Mutating a minibinder against an ArsR/SmtB family transcription factor

Target, a metalloregulator of the ArsR/SmtB family from an Omnitrophica bacterium (possibly one domain of it): MKIKKARQILKSFADDTRLRIINLLNKQELNVTELCEVLQSNQSNVSKHLARLRLTGVVGDKREGLNVYYCLMKPNNKAHQELLNSITVGLADLETFKRDLEMLKELKKSAKTKVTRKGSDKK

Starting minibinder, 66 residues: NEEREIFGELLKEAALEYLYETGAFSADEEEITYFFARLIRRYNPEAGEEFLAIFEEFLRERRRRQ

In silico complex, binder last:
């Protein structure tokens, strides 16, 4: 792995918002609106952090119709895999991470009573 | 092992940036910073001890200002 690339990847973990994004995406794929709601942050700020994570290959995206969903990319070497796993497991008890996951659960309950993730135009 | 030591030094670089940008102000940020110290040490023991020493001095400085 190139030193320049490794430096960029490691720095992408060195931010509170980006760590929260990584923790959430470790649980499920989310679009930018869902991330904004859980993080309590505006789309411009969240999109900036997502772009940083995408540039380094930590986060990827996929299109499902008109929607873009973000996901964690699988590390392609053992050191990167150990790093990602160490962060998501070793920091699981952080109060902020626990609150984020609670907010995610509430968001998903509300979505089921309105419009499902399947993207149905009508109920 | 040389690759691991280089990785540890790069991780220390990122962890220092985290420390100075956040100031480790919250309990969560302190916990994250200690976690980084332990992680650095697994790859490069010297770098991990150096980072921990910097962080503990940072915390001492903050306490004096209170």
């Amino acid at each position: 792995m190139k030193i320049k690339k490794a430096r960029q990847i490691l720095k992408s973990f060195a931010d509170d918002t980006r760590l929260r994004i990584i923790n959430l995406l470790n649980k499920q794929e989310l679009n930018v609106t869902e991330l904004c709601e859980v993080l309590q942050s505006n789309q411009s700020n969240v999109s900036k952090h997502l772009a940083r994570l995408r540039l380094t290959g930590v986060v990827g995206d996929k299109r499902e119709g008109l929607n873009v969903y973000y996901c964690l990319m699988k590390p392609n070497n053992k050191a990167h895999q150990e790093l990602l796993n160490s962060i998501t497991v070793g920091l699981a008890d952080l109060e902020t991470f626990k609150r984020d996951l609670e907010m995610l659960k509430e968001l998903k309950k509300s979505a089921k009573t309105k419009v499902t993730r399947k993207g149905s135009d009508k109920k | 092992n040389e690759e691991r030591e280089i990785f540890g030094e790069l991780l220390k670089e990122a962890a220092l940036e985290y420390l100075y940008e956040t100031g480790a102000f919250s309990a969560d940020e302190e916990e994250i910073t200690y976690f980084f110290a332990r992680l650095i040490r697994r790859y490069n023991p010297e770098a991990g001890e150096e980072f921990l020493a910097i962080f503990e001095e940072f915390l001492r400085e903050r306490r004096r200002r209170q």

The site was mostly helical, with nonpolar patches bordered by charges. The binder's first helix lay along target Ile3, Arg7, Leu10 and Lys11 and reached the loop around target Asp15. Its second helix covered the stretch from target Ser86 to Thr96.

Every structure and effect described here came from calculation, and none was confirmed by experiment. Each mutant was compared with the reference, the best design up to that point, initially the starting sequence. Target residues are labelled as such, and all others belong to the binder.

1. E13R/T22R was predicted to destabilize the complex severely. Glu13, on the first helix, had formed salt bridges with target Arg7 and Lys11, while Thr22 only grazed target Asp16. The mutant could not be placed reliably, but an arginine facing those positive charges would plausibly be repelled.

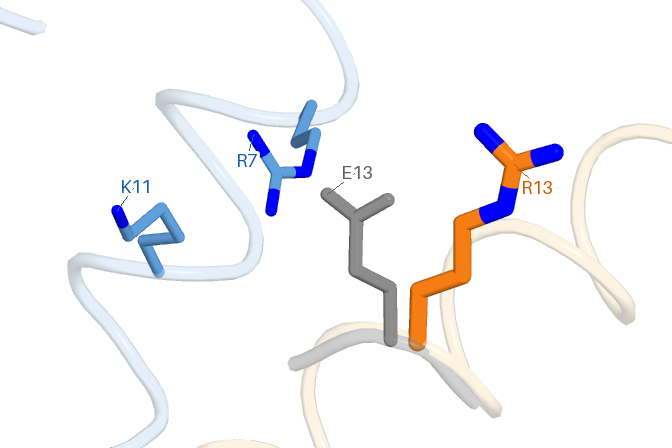
E13R near target Arg7 and Lys11, with the old side chain gray, the new one orange and target residues blue. Dashes in these pictures mark polar contacts in a single prediction; the text follows the consensus of the predictions, so the two can differ.

2. D28E/Y43F left computed binding essentially unchanged. On the second helix, Glu28 kept the aspartate's hydrogen bonds to target Thr96 and also reached the backbone of target Glu95. Phe43 settled against target Ala79 and Glu82, which the tyrosine had only brushed. Ile32 lost contact with target Leu19 and Leu91, perhaps offsetting these gains.

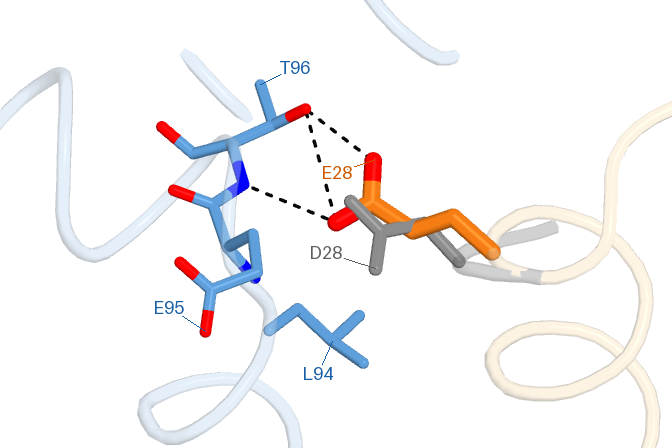
D28E with target Leu94, Glu95 and Thr96.

3. The calculation strongly disfavored E13L/I32L and gave no dependable pose. Leucine at 13 could not form the glutamate's salt bridges. Ile32 had nestled among target Leu19, Leu91 and Leu94, where a differently branched side chain might fit less well, though either mutation could have been responsible.

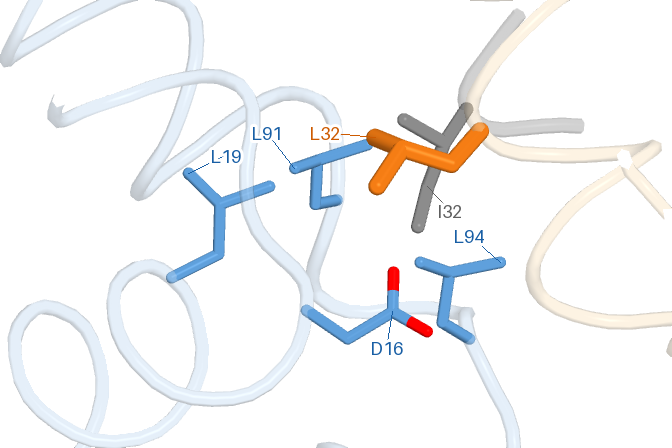
I32L with target Asp16, Leu19, Leu91 and Leu94.

4. With E13Y/E17L, computed binding fell steeply. Both mutations removed negative charge near target Lys11, which Glu13 had paired with and Glu17 had lightly touched. The pose was uncertain, but the result suggested that nonpolar bulk was a poor substitute for acids along this basic stretch.

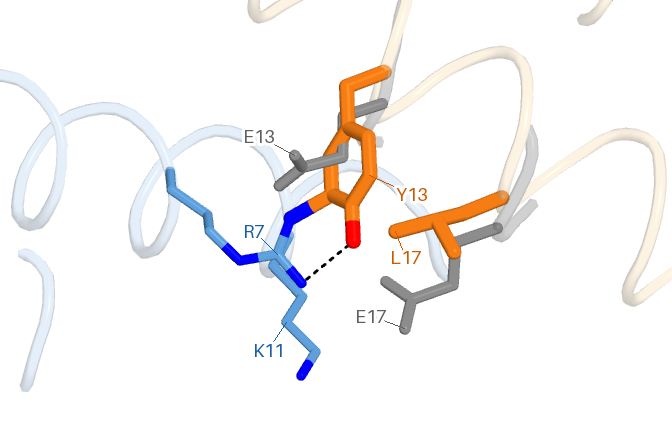
E13Y/E17L beside target Arg7 and Lys11.

5. E9L/L39Q was predicted to stabilize the complex and became the reference. Position 9 had no lasting target contact before or after. Leu39 had rested against target Ser86, whereas Gln39 hydrogen-bonded to it and lay against target Leu83. The first helix also gained contacts: Glu3 with target Asn77, Phe7 with target His80 and Leu11 with target Leu83. An amide suits a neighboring hydroxyl, although the gain belonged to the pair.

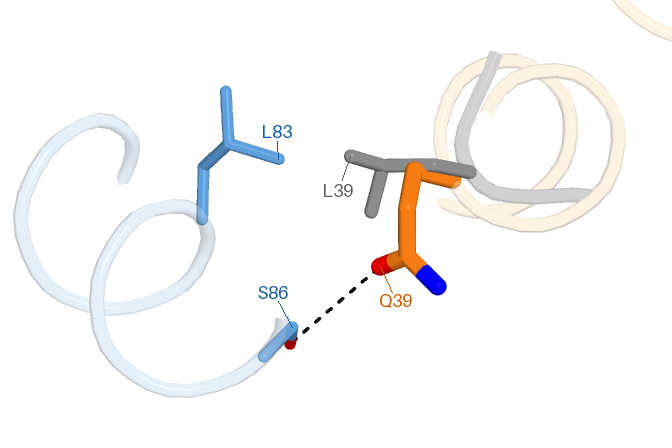
L39Q with target Leu83 and Ser86.

6. Computed binding dropped sharply for F7H/Q39L. Phe7 had sat among target Met1, Leu10, Ala79, His80 and Leu83, and the smaller, more polar histidine retained only target Ala79. Restoring Leu39 removed the hydrogen bond to target Ser86. Both losses probably mattered.

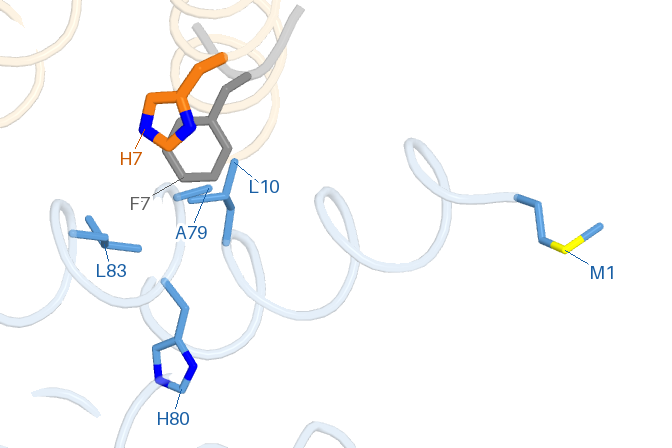
F7H with target Met1, Leu10, Ala79, His80 and Leu83.

7. E3I/Q39D was heavily disfavored by the calculation, with no trustworthy pose. Isoleucine could not replace Glu3's hydrogen bond to target Asn77. Aspartate, shorter than Gln39 and charged, may have been unable to reach target Ser86 or ill suited to lying beside target Leu83.

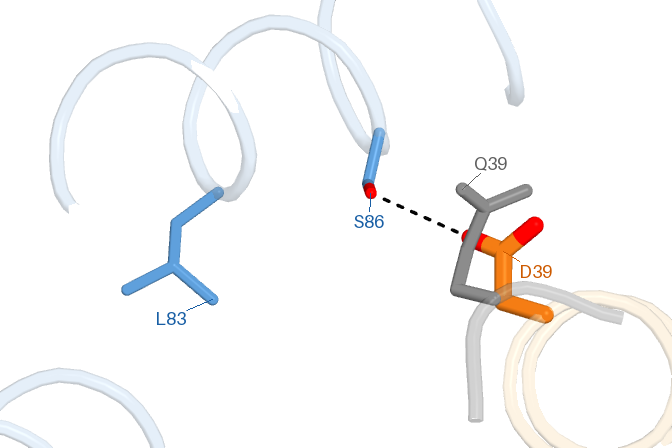
Q39D with target Leu83 and Ser86.

8. For A14E/F35L, the prediction was a large destabilization. Ala14 had fitted against target Leu10 and Lys11, and Phe35 had spread over target Ser86, Ile87, Gly90 and Leu91. Glutamate might have crowded the first spot, and leucine might have underfilled the flat surface that glycine offers a ring. The model was too uncertain to tell.

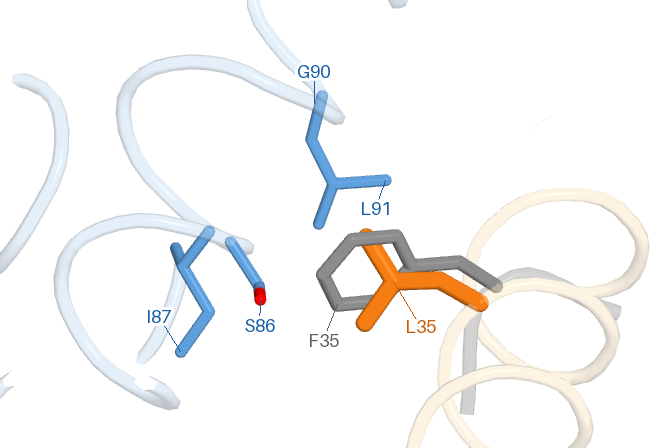
F35L with target Ser86, Ile87, Gly90 and Leu91.

9. L10V/R42H lowered computed binding greatly. Leu10 had touched target Ile3, Ala6 and Arg7, while the shorter valine met target Arg7 and Leu10 instead. His42 lost the arginine's salt bridge to target Glu82 and hydrogen bond to target Ser86. Reach appeared to matter at one or both positions.

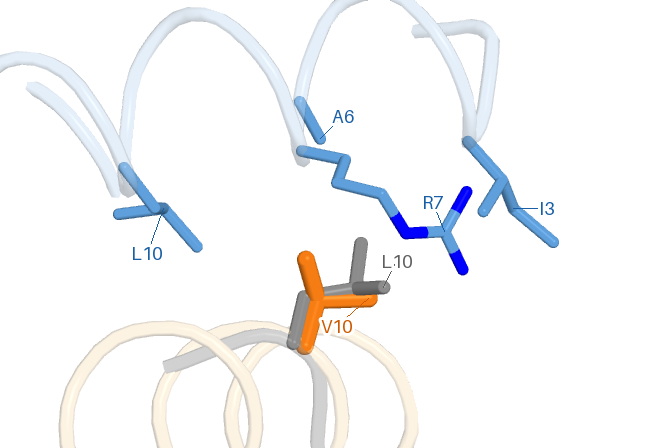
L10V with target Ile3, Ala6, Arg7 and Leu10.

10. L10D/D28Y was predicted to be strongly destabilizing, and its placement was unreliable. Aspartate put a charge where Leu10 had made nonpolar contacts with target Ile3 and Ala6. Tyrosine removed the carboxylate that had hydrogen-bonded to target Glu95 and Thr96. Either could explain the result.

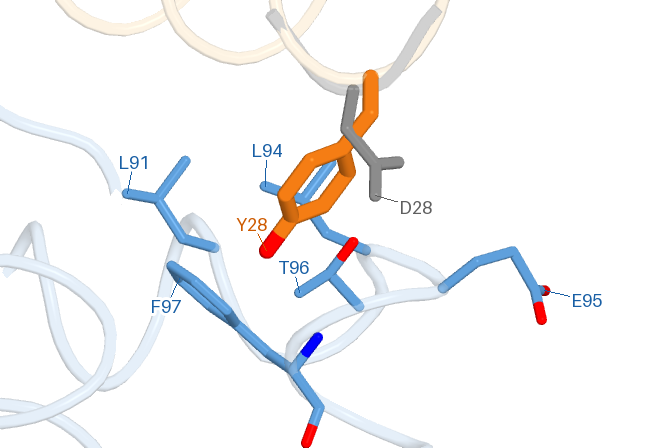
D28Y laid onto the earlier design's pose, with target Leu91, Leu94, Glu95, Thr96 and Phe97.

11. The calculation disfavored E3I/E17D by a wide margin. Ile3 lost the glutamate's contacts with target Met1 and Asn77, and nearby Ile6 and Leu10 came away from target Ile3 and Ala6, respectively. Asp17 gained a salt bridge with target Lys11, apparently too little to offset the loosened start of the helix.

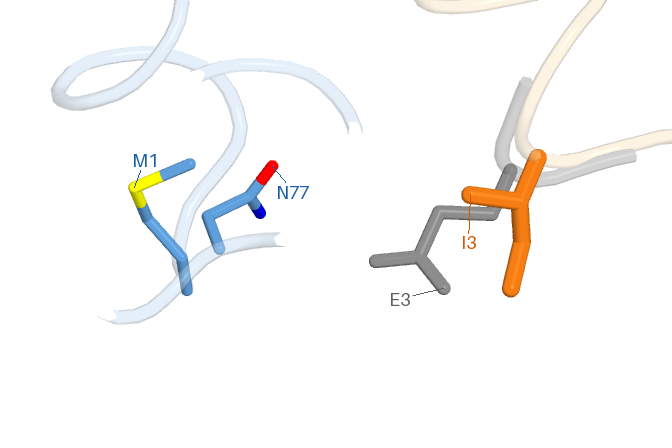
E3I with target Met1 and Asn77.

12. D28E/E31R made no real difference to computed binding. Glu28 preserved the hydrogen bonds to target Glu95 and Thr96, and Arg31 leaned on target Leu94 as the glutamate had. That contact probably used the side chain's hydrocarbon portion, which would explain the tolerance of a charge reversal.

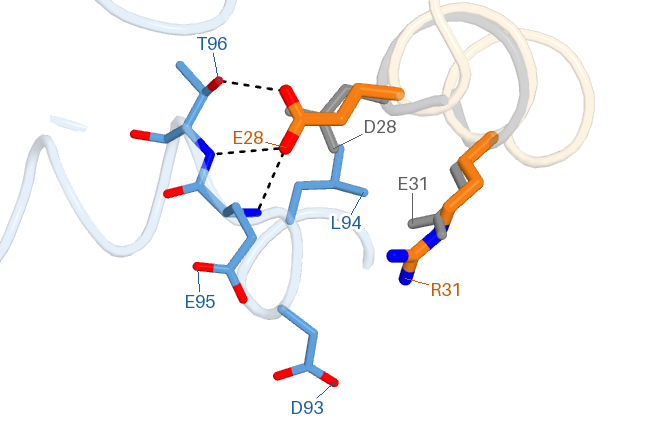
D28E/E31R with target Asp93, Leu94, Glu95 and Thr96.

13. E30I/P45R was neither favored nor disfavored by the calculation. Neither position 30, on the second helix, nor position 45, on the third, made lasting contact with the target in either form. Arg42 lost its salt bridge to target Glu82 and Glu17 gained one with target Lys11, with little net effect.

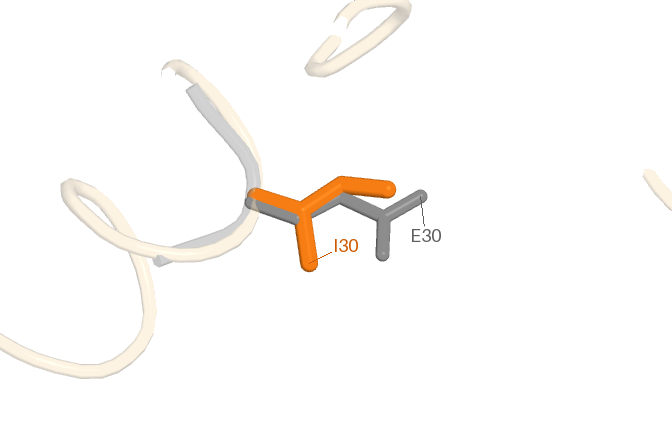
E30I, with no target residue close enough to draw.

14. Computed binding went down with E21G/Q39M. Met39 touched target Leu83 and Ser86 but lacked the glutamine's hydrogen bond, suggesting that length alone was insufficient. Position 21 made no lasting contact, although glycine can weaken a helix and may have contributed.

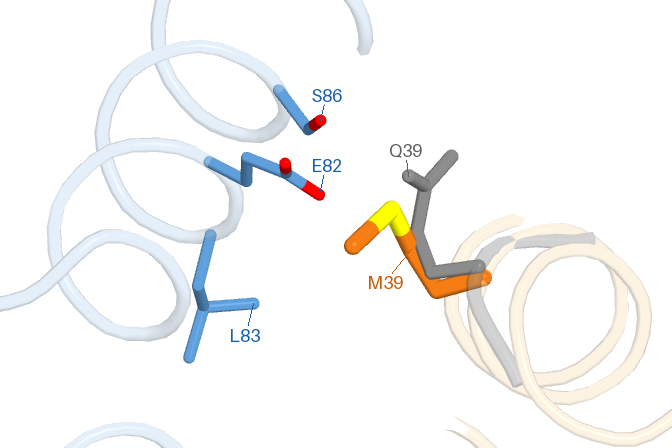
Q39M with target Glu82, Leu83 and Ser86.

15. D28E/E29Q raised computed binding and became the reference, carrying E9L/L39Q forward. Glu29 had sat close to the like charge of target Asp16, whereas neutral Gln29 hydrogen-bonded to it. Glu28 maintained the bonds to target Glu95 and Thr96. Earlier pairs containing D28E had changed little, so relief of repulsion was a plausible explanation, but E29Q was never tested alone.

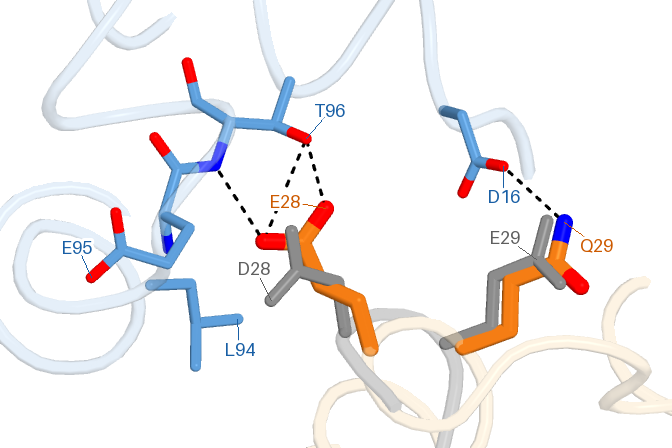
D28E/E29Q with target Asp16, Leu94, Glu95 and Thr96.

16. A large destabilization was predicted for E13G/E28W. Gly13 lost the salt bridge to target Arg7. Trp28 touched target Asp16, Arg20, Thr96 and Phe97 but made none of the glutamate's hydrogen bonds. The added nonpolar surface apparently could not compensate for the lost polar interactions.

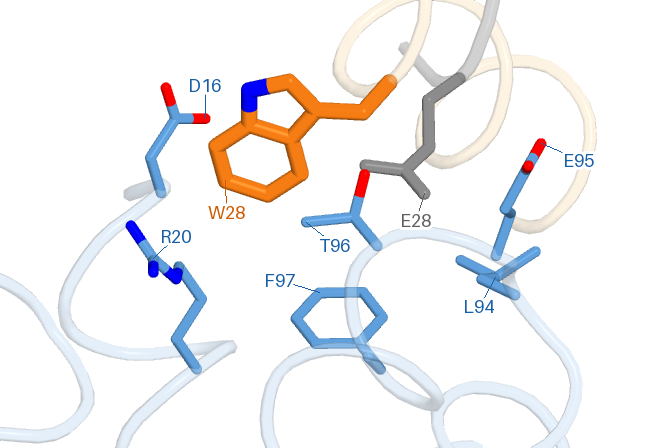
E28W with target Asp16, Arg20, Leu94, Glu95, Thr96 and Phe97.

17. E13N/Y18N sent computed binding far down. Asn13 made no lasting contact, again leaving target Arg7 without its partner. Tyr18 had spanned target Ala14, Asp15 and Asp16, hydrogen-bonding to the last. Asn18 reached only target Ala14, so a hydrogen bond to that residue's backbone came with much less coverage of the loop.

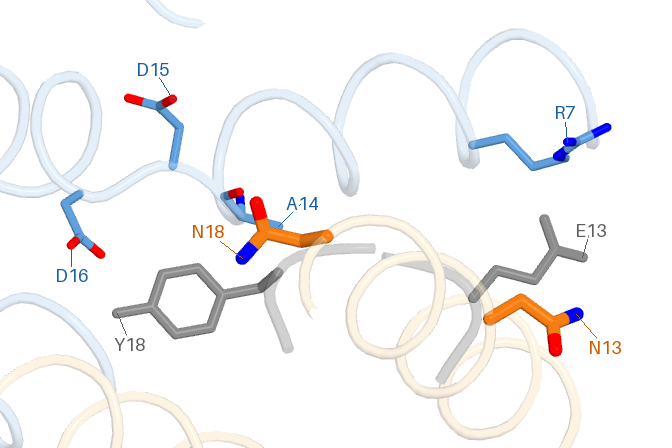
E13N/Y18N with target Arg7, Ala14, Asp15 and Asp16.

18. The calculation strongly disfavored R4K/A14V. Lys4 kept its charge but lost the arginine's salt bridge to target Glu82. Val14 retained the contacts with target Leu10 and Lys11 and added target Ala14, while Gln39 slipped off target Leu83 and Tyr43 off target Ala79. The extra bulk may have shifted the binder.

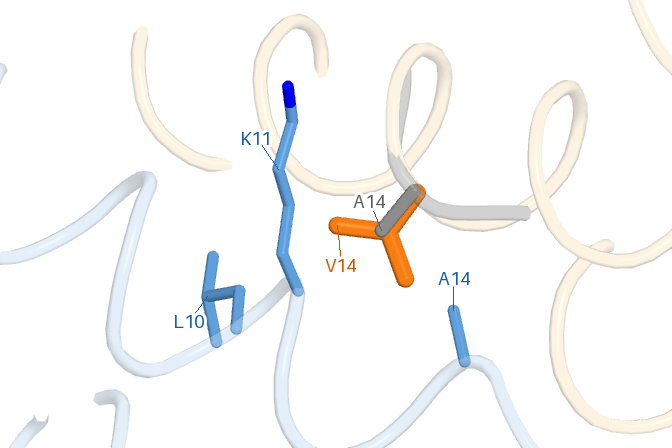
A14V with target Leu10, Lys11 and Ala14.

19. A14V/R42K was predicted to destabilize the complex greatly. Val14 again added a contact with target Ala14, while Tyr18 came away from target Asp15. Lys42 lost the arginine's hydrogen bond to target Ser86. Every mutant that enlarged Ala14 fared poorly, hinting at limited room, though each carried another mutation.

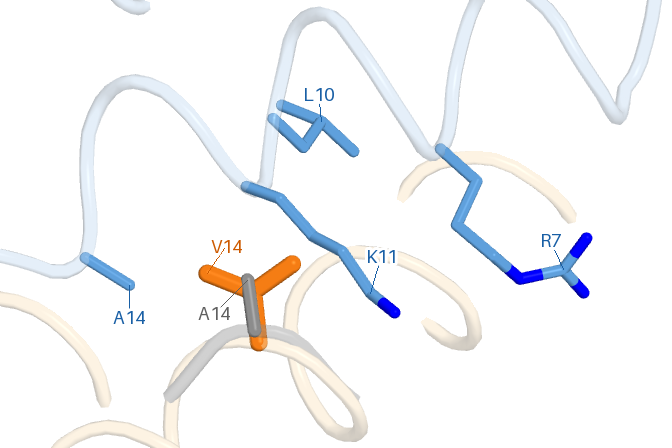
A14V with target Arg7, Leu10, Lys11 and Ala14.

The best design overall was mutant 15, which differed from the start by E9L/D28E/E29Q/L39Q. It had higher computed binding and a confidently predicted interface.

Final sequence: NEEREIFGLLLKEAALEYLYETGAFSAEQEEITYFFARQIRRYNPEAGEEFLAIFEEFLRERRRRQ

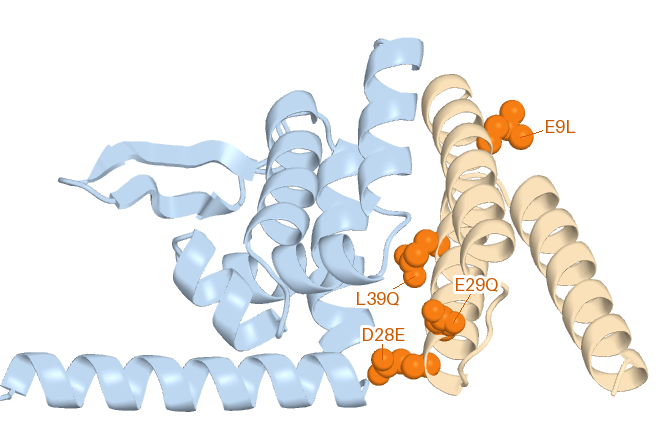
The whole final complex, with the target pale blue, the binder pale orange and side chains that differ from the start as orange spheres.

Because mutations came in pairs, preferences at single positions remain inferences. The predictions favored a nonpolar center: Phe7 and Leu10 against the target's N-terminal helix, Ile32 beside target Leu94, Phe35 over target Gly90, and a small alanine at 14.

Around that center, they favored well-matched polar partners. These were glutamate at 13 for target Arg7, glutamate at 3 near target Met1, either acid at 28 for target Glu95 and Thr96, and arginines at 4 and 42 near target Glu82 and Ser86. Tyrosine at 18 and glutamine at 29 suited target Asp16, and glutamine at 39 suited target Leu83 and Ser86. Positions 30, 31 and 45 appeared tolerant.

The calculations argued against removing the acid at 13, enlarging position 14, putting an aromatic ring at 28, shrinking the nonpolar anchors, leaving an acid at 29 facing target Asp16, or giving up the amide at 39.